# Designing a nanobody against a putative Clostridiaceae nucleotidyltransferase

The site on this putative nucleotidyltransferase from Clostridiaceae mixes nonpolar, small polar and charged side chains across helices and neighboring strands. A binder must cover the greasy parts while leaving the charges with either water or a partner. All structures and binding effects described here are computed, and none has been measured.

Target sequence: MQDYVLNEIKEIAIKYEVEKVVLFGSRARGDHSETSDYDIAIFEKDLSLISKTLLCSDIEEIHTLKKIDVVFVNKDLNDKVMENIKNEGVVIYEQARNQTD

Starting nanobody: DVQLVESGGGLVQPGGSLRLSCAASGDISGIVAMGWYRQAPGKQRELVATIILRRVIIYADSVKGRFTISRDNAKNTVYLQMNSLRPEDTAVYYCNASRRLSPDSLEEYWGQGTLVTVSS

Backbone model:
């Protein structure tokens, strides 16, 4: 069964052309409850503050009672949070790359 | 229309602290972000900190670890706690609010500014 919230986040990721979206935390580990938060890491290179604000607003409008915690991955992200993303993260969206690099 | 009223600026010695406040009033429905910018003499206005909804906080690199943004949703007021102030933090600080106008656009509102001077 597909997760409705994650599908909505994928659609938002496409709209704003983010590079990658990673689910982390208990839902990525599989030790979550039905009421657990979604922990979402967004990888982007040059997203403007306006676009980040609109993206967050779109996520807030997803039709769910569950809390969705969003972080934008950058050089200053807390080392513990970055470690959690690396060790347990599940990629839920990633832009296609050209094969001819 | 949205009105933003800043307070809390002043003169402080290096290493000191100040707390800025910005109260929003008027047609505040649809505000999705509030925050602070600053402008030093001869420089461009730059982001200091913003809080998007109740969740996402973004700081300029130069203030991380020293400044803390917070919001009292009941009062529609945003605060900037400024600790370990340095002379380079001297600037006029402007409150900013963004309102969602459409799926792809924001409307920006600005306060009048409050002067912060960090000097011996």
């Amino acid at each position: 069964m597909q997760d409705y919230v994650l599908n909505e986040i994928k659609e938002i990721a496409i709209k704003y052309e983010v590079e990658k979206v990673v689910l982390f935390g208990s839902r990525a580990r599989g030790d979550h409850s039905e009421t657990s938060d979604y922990d979402i890491a967004i990888f982007e290179k040059d997203l403007s503050l306006i676009s980040k604000t609109l993206l967050c607003s779109d996520i807030e409008e997803i039709h769910t009672l569950k809390k969705i915690d969003v972080v934008f991955v950058n050089k200053d992200l807390n080392d513990k949070v970055m470690e959690n993303i690396k060790n347990e993260g599940v990629v839920i969206y990633e832009q296609a790359r050209n094969q001819t690099d | 229309d949205v009105q933003l009223v800043e307070s809390g600026g002043g003169l402080v010695q290096p290493g000191g602290s100040l707390r800025l406040s910005c109260a929003a009033s008027g047609d505040i429905s649809g505000i999705v972000a509030m925050g602070w910018y600053r402008q030093a003499p001869g420089k461009q206005r730059e982001l200091v900190a913003t809080i998007i909804l109740r969740r996402v906080i973004i700081y300029a690199d130069s203030v991380k670890g020293r400044f803390t943004i917070s919001r009292d949703n009941a009062k529609n007021t945003v605060y900037l706690q400024m600790n370990s102030l340095r002379p380079e933090d001297t600037a006029v600080y402007y409150c900013n609010a963004s309102r969602r106008l459409s799926p792809d656009s924001l409307e920006e509102y600005w306060g009048q500014g409050t002067l912060v001077t960090v000097s011996s």

Numbering runs sequentially along each chain, not by an antibody scheme. The nanobody's CDR2 lies over the target's Thr53 and Cys56 and reaches Asp69 and Phe72, while CDR3 meets the target's Ile50, Leu54 and Lys15. Each variant changes the current lead, initially the starting nanobody, and is compared with it.

## Variant 1: S98I and E108D

With S98I and E108D in CDR3, the nanobody is predicted to bind more weakly. Ile98 only grazes the target's Thr53, where serine had no lasting contact, and the shorter Asp108 loses a faint touch on the target's Ile50. These small differences do not explain the result. Neither change is kept.

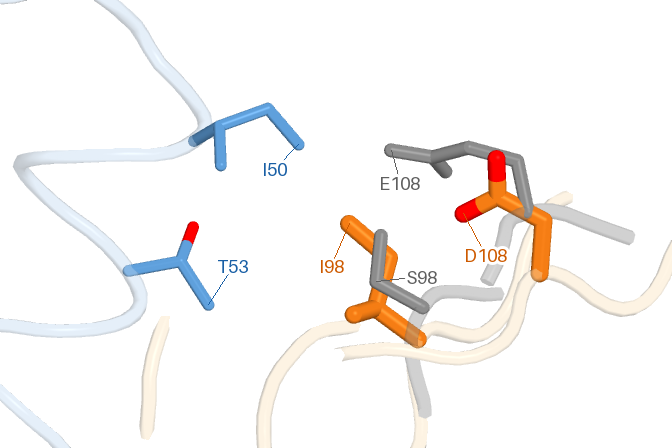
S98I and E108D near the target's Ile50 and Thr53, with old side chains gray, new ones orange and target residues blue. Throughout, dashed lines are the polar contacts of just the one model drawn; the text goes by what most predictions agree on, which may be fewer bonds.

## Variant 2: I52L and R54P

I52L and R54P in CDR2 are predicted to stabilize the complex. Leu52 keeps isoleucine's contacts with the target's Thr53 and Cys56 and adds Lys52. Pro54 rests against the target's Glu60, which arginine hardly reached, although the binder's Leu53 leaves Cys56. Leucine's reach and proline's rigidity could both contribute. This becomes the current lead.

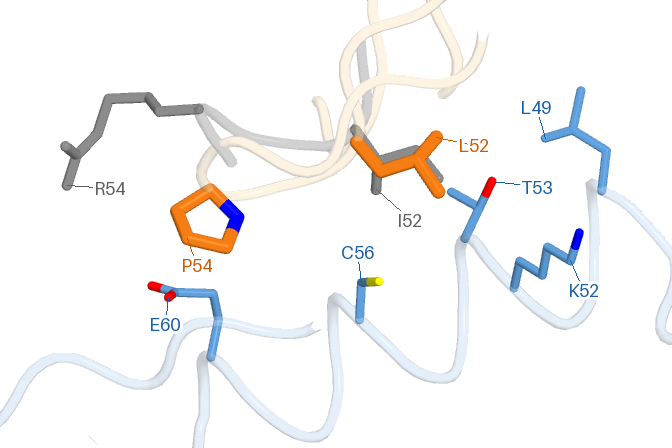
I52L and R54P with the target's Lys52, Thr53, Cys56 and Glu60.

## Variant 3: L106N

L106N in CDR3 makes the nanobody far less likely to bind, by the model. Leu106 covers the target's Ile50, Thr53 and Leu54, whereas with asparagine no reliable binding arrangement emerges. A short polar amide is probably a poor cover for this largely nonpolar patch. Leucine stays.

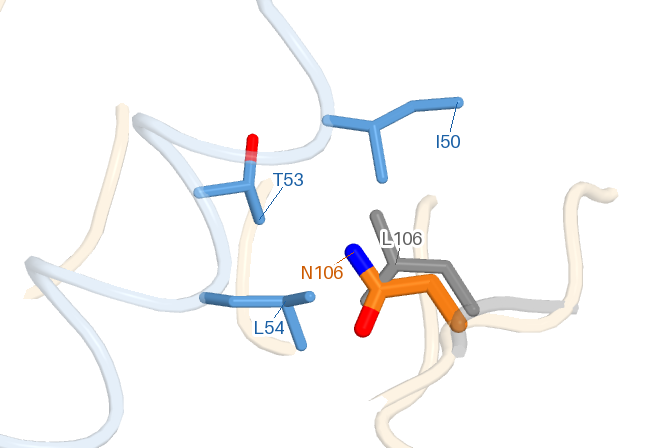
L106N beside the target's Ile50, Thr53 and Leu54.

## Variant 4: V56K and L106V

The modelled interaction gets weaker with V56K in CDR2 and L106V in CDR3. Lys56 holds on to the target's Cys56 and Phe72 but loses Val70, and Val106 keeps the target's Ile50 and Leu54 but loses Thr53. New contacts from the binder's Thr50 and Arg55 do not compensate. Either loss could be responsible, and both changes are dropped.

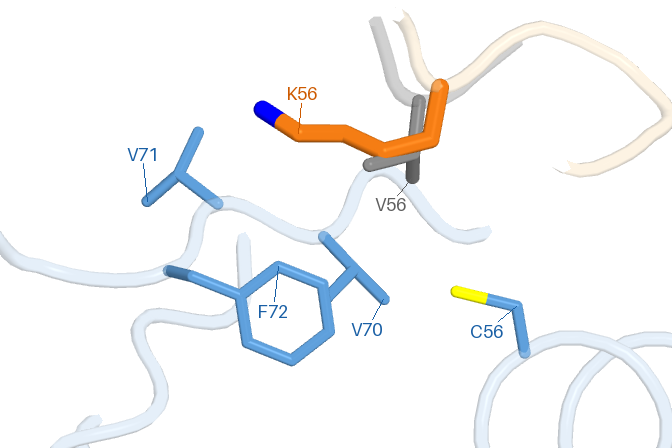
V56K with the target's Cys56, Val70 and Phe72.

## Variant 5: V32H

V32H in CDR1 is predicted to destabilize the complex greatly. Valine sits against the target's Thr53 and Ser57; histidine hydrogen-bonds to Ser57, but the nanobody shifts. Despite new packing elsewhere, the binder's Leu52 leaves the target's Lys52 and Thr53, and its Arg55 loses a salt bridge to Asp69. The ring seems too bulky here, and valine is retained.

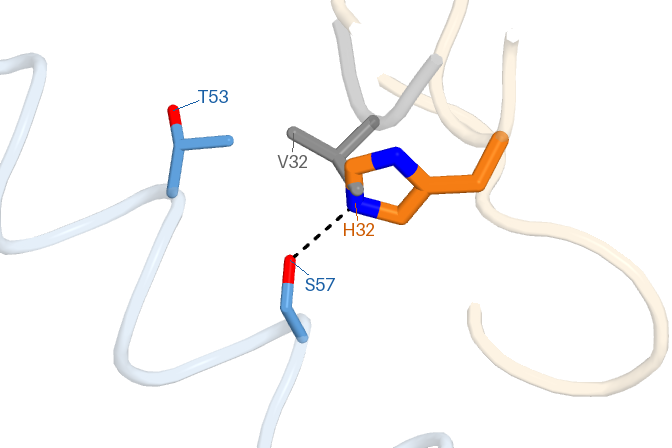
V32H next to the target's Thr53 and Ser57.

## Variant 6: P54G and V56T

P54G and V56T leave predicted binding about the same. Gly54 only brushes the target's Glu60, where proline rested. Thr56, similar in shape to valine, keeps the target's Cys56 and Phe72 and trades packing on Val70 for a hydrogen bond to its backbone. The binder's Leu53 and Ile58 also gain contacts, so gains and losses may cancel. The current lead stands.

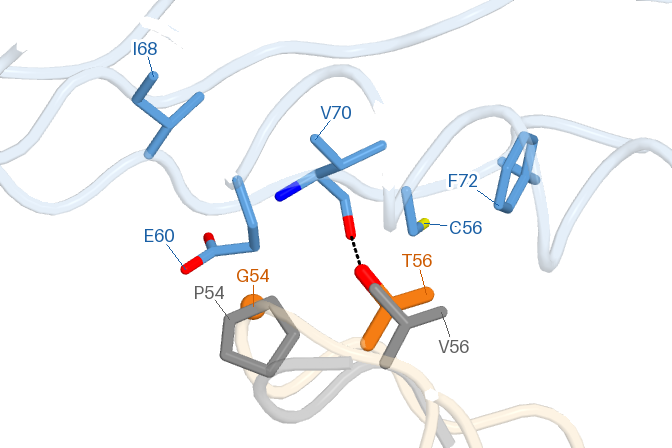
P54G and V56T with the target's Cys56, Glu60, Val70 and Phe72.

## Variant 7: R55S and I58R

With R55S and I58R in CDR2, the modelled interaction gets much weaker. Ser55 cannot replace arginine's salt bridge to the target's Asp69, and Arg58, like isoleucine, only skims the target's Leu49. The lost ion pair is a plausible cause, though neither change is tested alone. Both are discarded.

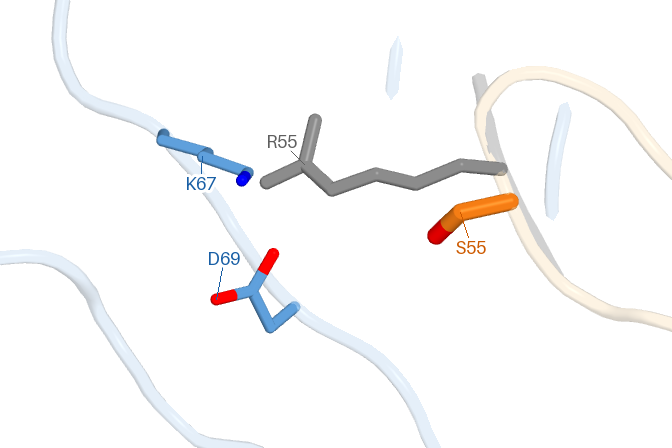
R55S near the target's Lys67 and Asp69.

## Variant 8: L52V

The L52V variant is predicted to bind more weakly. Valine still meets the target's Thr53 and Cys56 but falls short of Lys52, as the original isoleucine did. This suggests that leucine's reach matters, perhaps because it covers the nonpolar stem of that lysine. Leu52 remains.

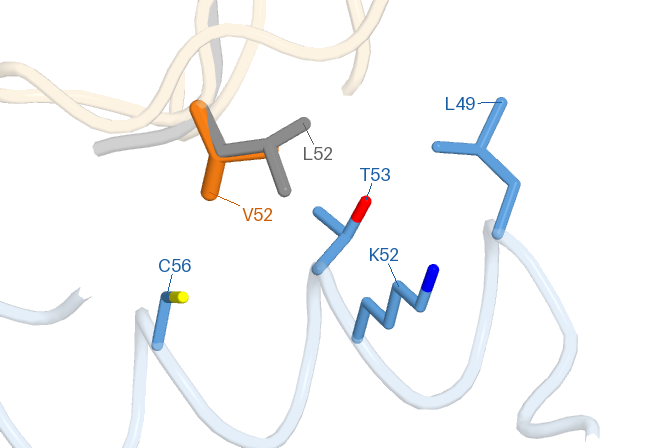
L52V among the target's Leu49, Lys52, Thr53 and Cys56.

## Variant 9: L53V

L53V in CDR2 makes the nanobody more likely to bind, by the model. Leucine leans on the target's Glu60, while valine settles against Ser57. The binder's Thr50 also regains the target's Leu49, and its Asp104 regains a salt bridge to Lys15. The smaller side chain may let the nanobody seat more closely. This variant becomes the current lead.

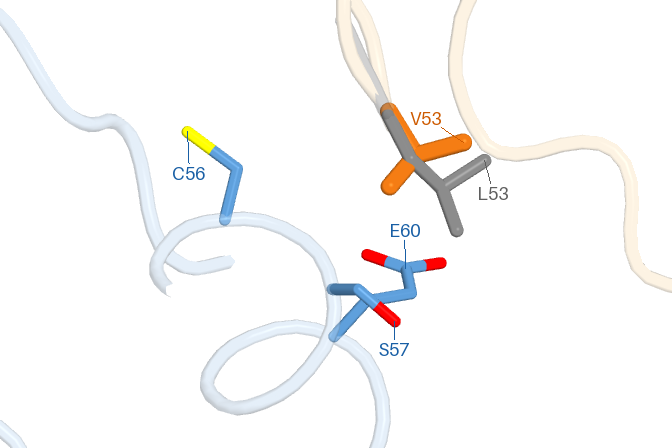
L53V with the target's Cys56, Ser57 and Glu60.

## Variant 10: S102G

S102G in CDR3 has no clear effect on the modelled interaction. Serine and glycine both make only glancing contact with the target's Leu54, so the hydroxyl appears dispensable. The binder's Arg100 adds packing on the target's Ser57 without evident benefit. The change is not adopted.

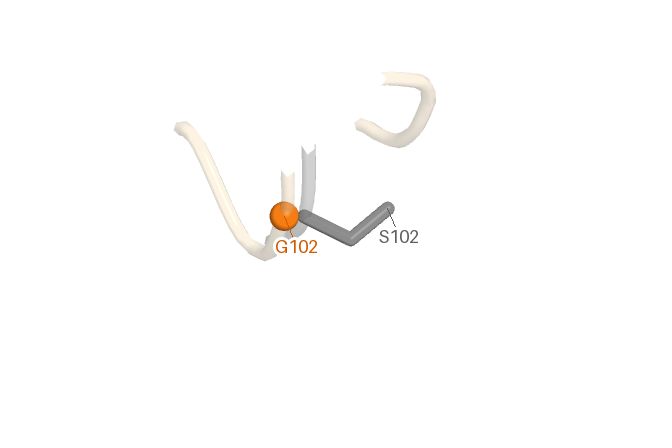
S102G, with no target residue near enough to be drawn.

## Variant 11: L101I and D104T

With L101I and D104T in CDR3, the predicted stability of the complex is essentially unchanged. Neither leucine nor isoleucine at 101 engages the target steadily. Thr104 gives up the salt bridge to the target's Lys15, and the binder's Pro103 loses its backbone hydrogen bond to that residue. These links may be worth little because water competes for them. The current lead is kept.

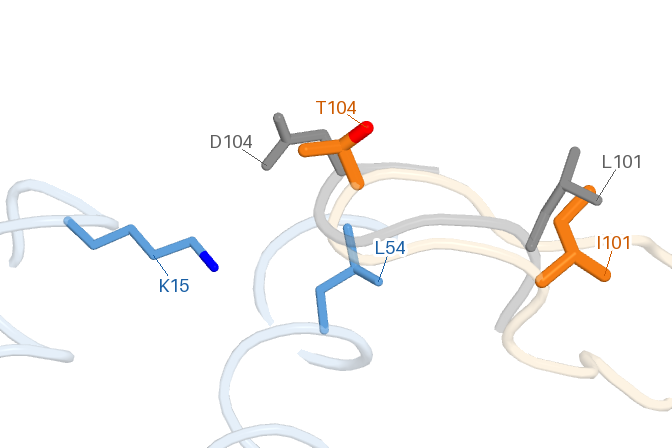
D104T and L101I with the target's Lys15 and Leu54.

## Variant 12: V56T and E107D

The variant carrying V56T and E107D is about as likely to bind as the current lead, by the model. Thr56 again hydrogen-bonds to the backbone of the target's Val70, and position 107 has no stable contact with either acid. The binder's Arg55 gains a salt bridge to the target's Asp37, while the CDR3 links to Lys15 disappear. Neither change carries forward.

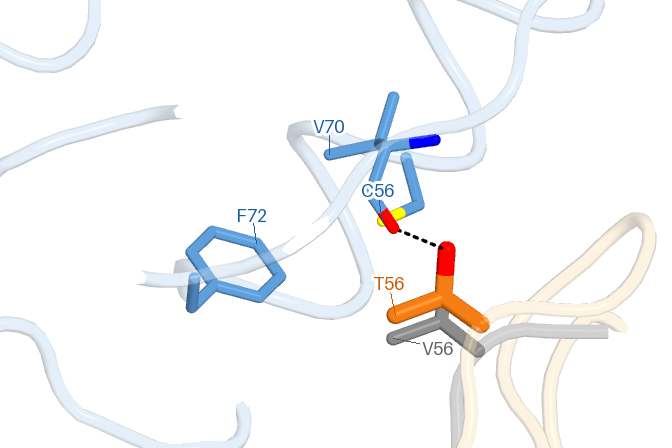
V56T beside the target's Cys56, Val70 and Phe72.

## Variant 13: L106Q

L106Q is predicted to destabilize the complex. Glutamine touches the target's Ile50 and Thr53 but, unlike leucine, misses Leu54, and the binder's Pro103 loses its bond to the target's Lys15. Glutamine's extra methylene may explain why it fares better than asparagine, yet its polar tip still seems ill suited to the patch. Leucine is retained.

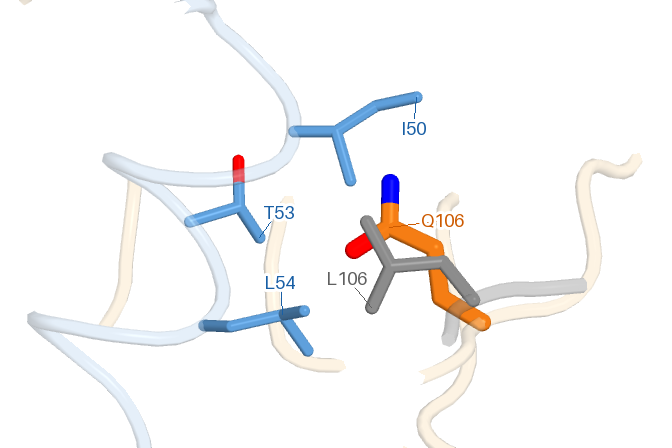
L106Q with the target's Ile50, Thr53 and Leu54.

## Variant 14: V56T and S98T

Pairing V56T with S98T leaves the modelled interaction about as strong as before. Thr56 makes the same exchange of packing for a backbone hydrogen bond at the target's Val70, and Thr98, like serine, finds no consistent partner. The contacts elsewhere shift as in variant 12. The current lead is unchanged.

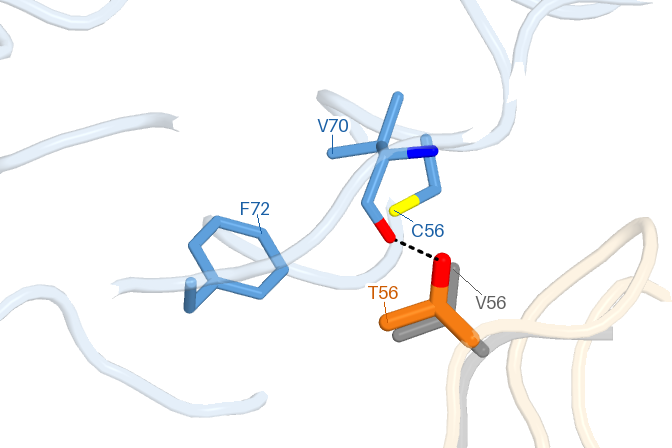
V56T against the target's Cys56, Val70 and Phe72.

## Variant 15: S105G and L106R

S105G and L106R make binding far less likely, by the model. Ser105 had only grazed the target's Leu54, while Leu106 covered the patch around it; now the nanobody cannot be placed with confidence. A charge on that nonpolar surface is the likelier cause, given the other results at 106, but glycine's flexibility may contribute. Both changes are dropped.

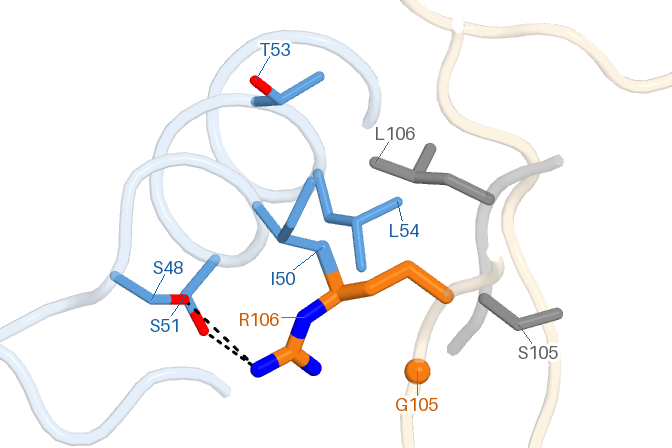
S105G and L106R near the target's Ile50, Thr53 and Leu54.

## Variant 16: V56D

With V56D, the nanobody is predicted to bind much more weakly. Aspartate stays against the target's Cys56 and Val70 but loses Phe72, and the binder's Thr50 leaves the target's Leu49. Stripping water from a carboxylate among nonpolar groups is probably far costlier than accommodating threonine's neutral hydroxyl. Valine stays.

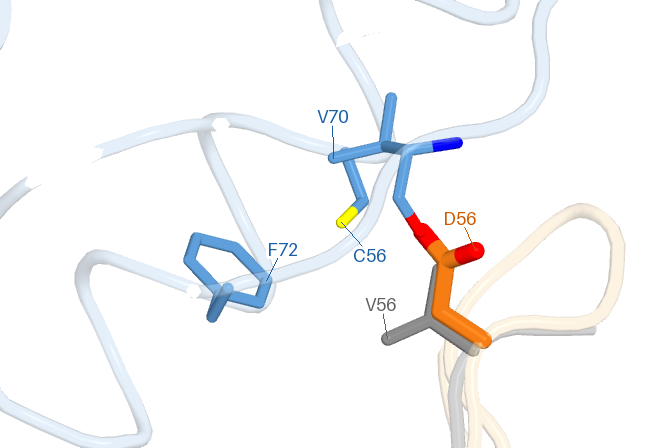
V56D with the target's Cys56, Val70 and Phe72.

## What this target wants from a binder

The best design is variant 9, which carries I52L, R54P and L53V. It is predicted to bind much more tightly than the starting nanobody, with moderate confidence in the modelled interface.

Final sequence: DVQLVESGGGLVQPGGSLRLSCAASGDISGIVAMGWYRQAPGKQRELVATILVPRVIIYADSVKGRFTISRDNAKNTVYLQMNSLRPEDTAVYYCNASRRLSPDSLEEYWGQGTLVTVSS

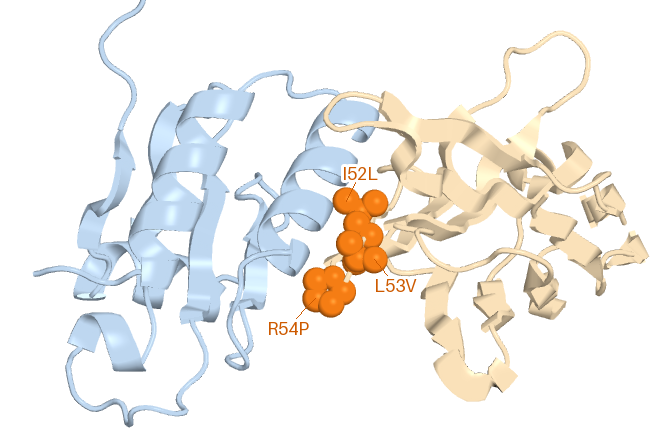
The final complex, with the target pale blue, the nanobody pale orange and side chains that differ from the start as orange spheres.

The predictions favor closely fitted aliphatic side chains on the binder: Leu106 over the target's Ile50, Thr53 and Leu54; Leu52 across Lys52, Thr53 and Cys56; and compact Val32 and Val53 near Ser57. The binder's position 56 suits a small, branched, neutral residue against the target's Cys56, Val70 and Phe72, with threonine apparently as acceptable as valine.

They also support keeping the binder's Arg55 opposite the target's Asp69, though that evidence comes from a paired change. Proline's own contribution at binder position 54 is unresolved. The binder's Lys64 and Arg100 pair with the target's Asp76 and Asp58, respectively, but are untested, while the links to the target's Lys15 appear expendable.

The predictions argue against polar or charged residues at binder position 106, charge at 56, a bulky ring at 32 and shortening Leu52. A new hydrogen bond is not expected to make up for disturbed packing.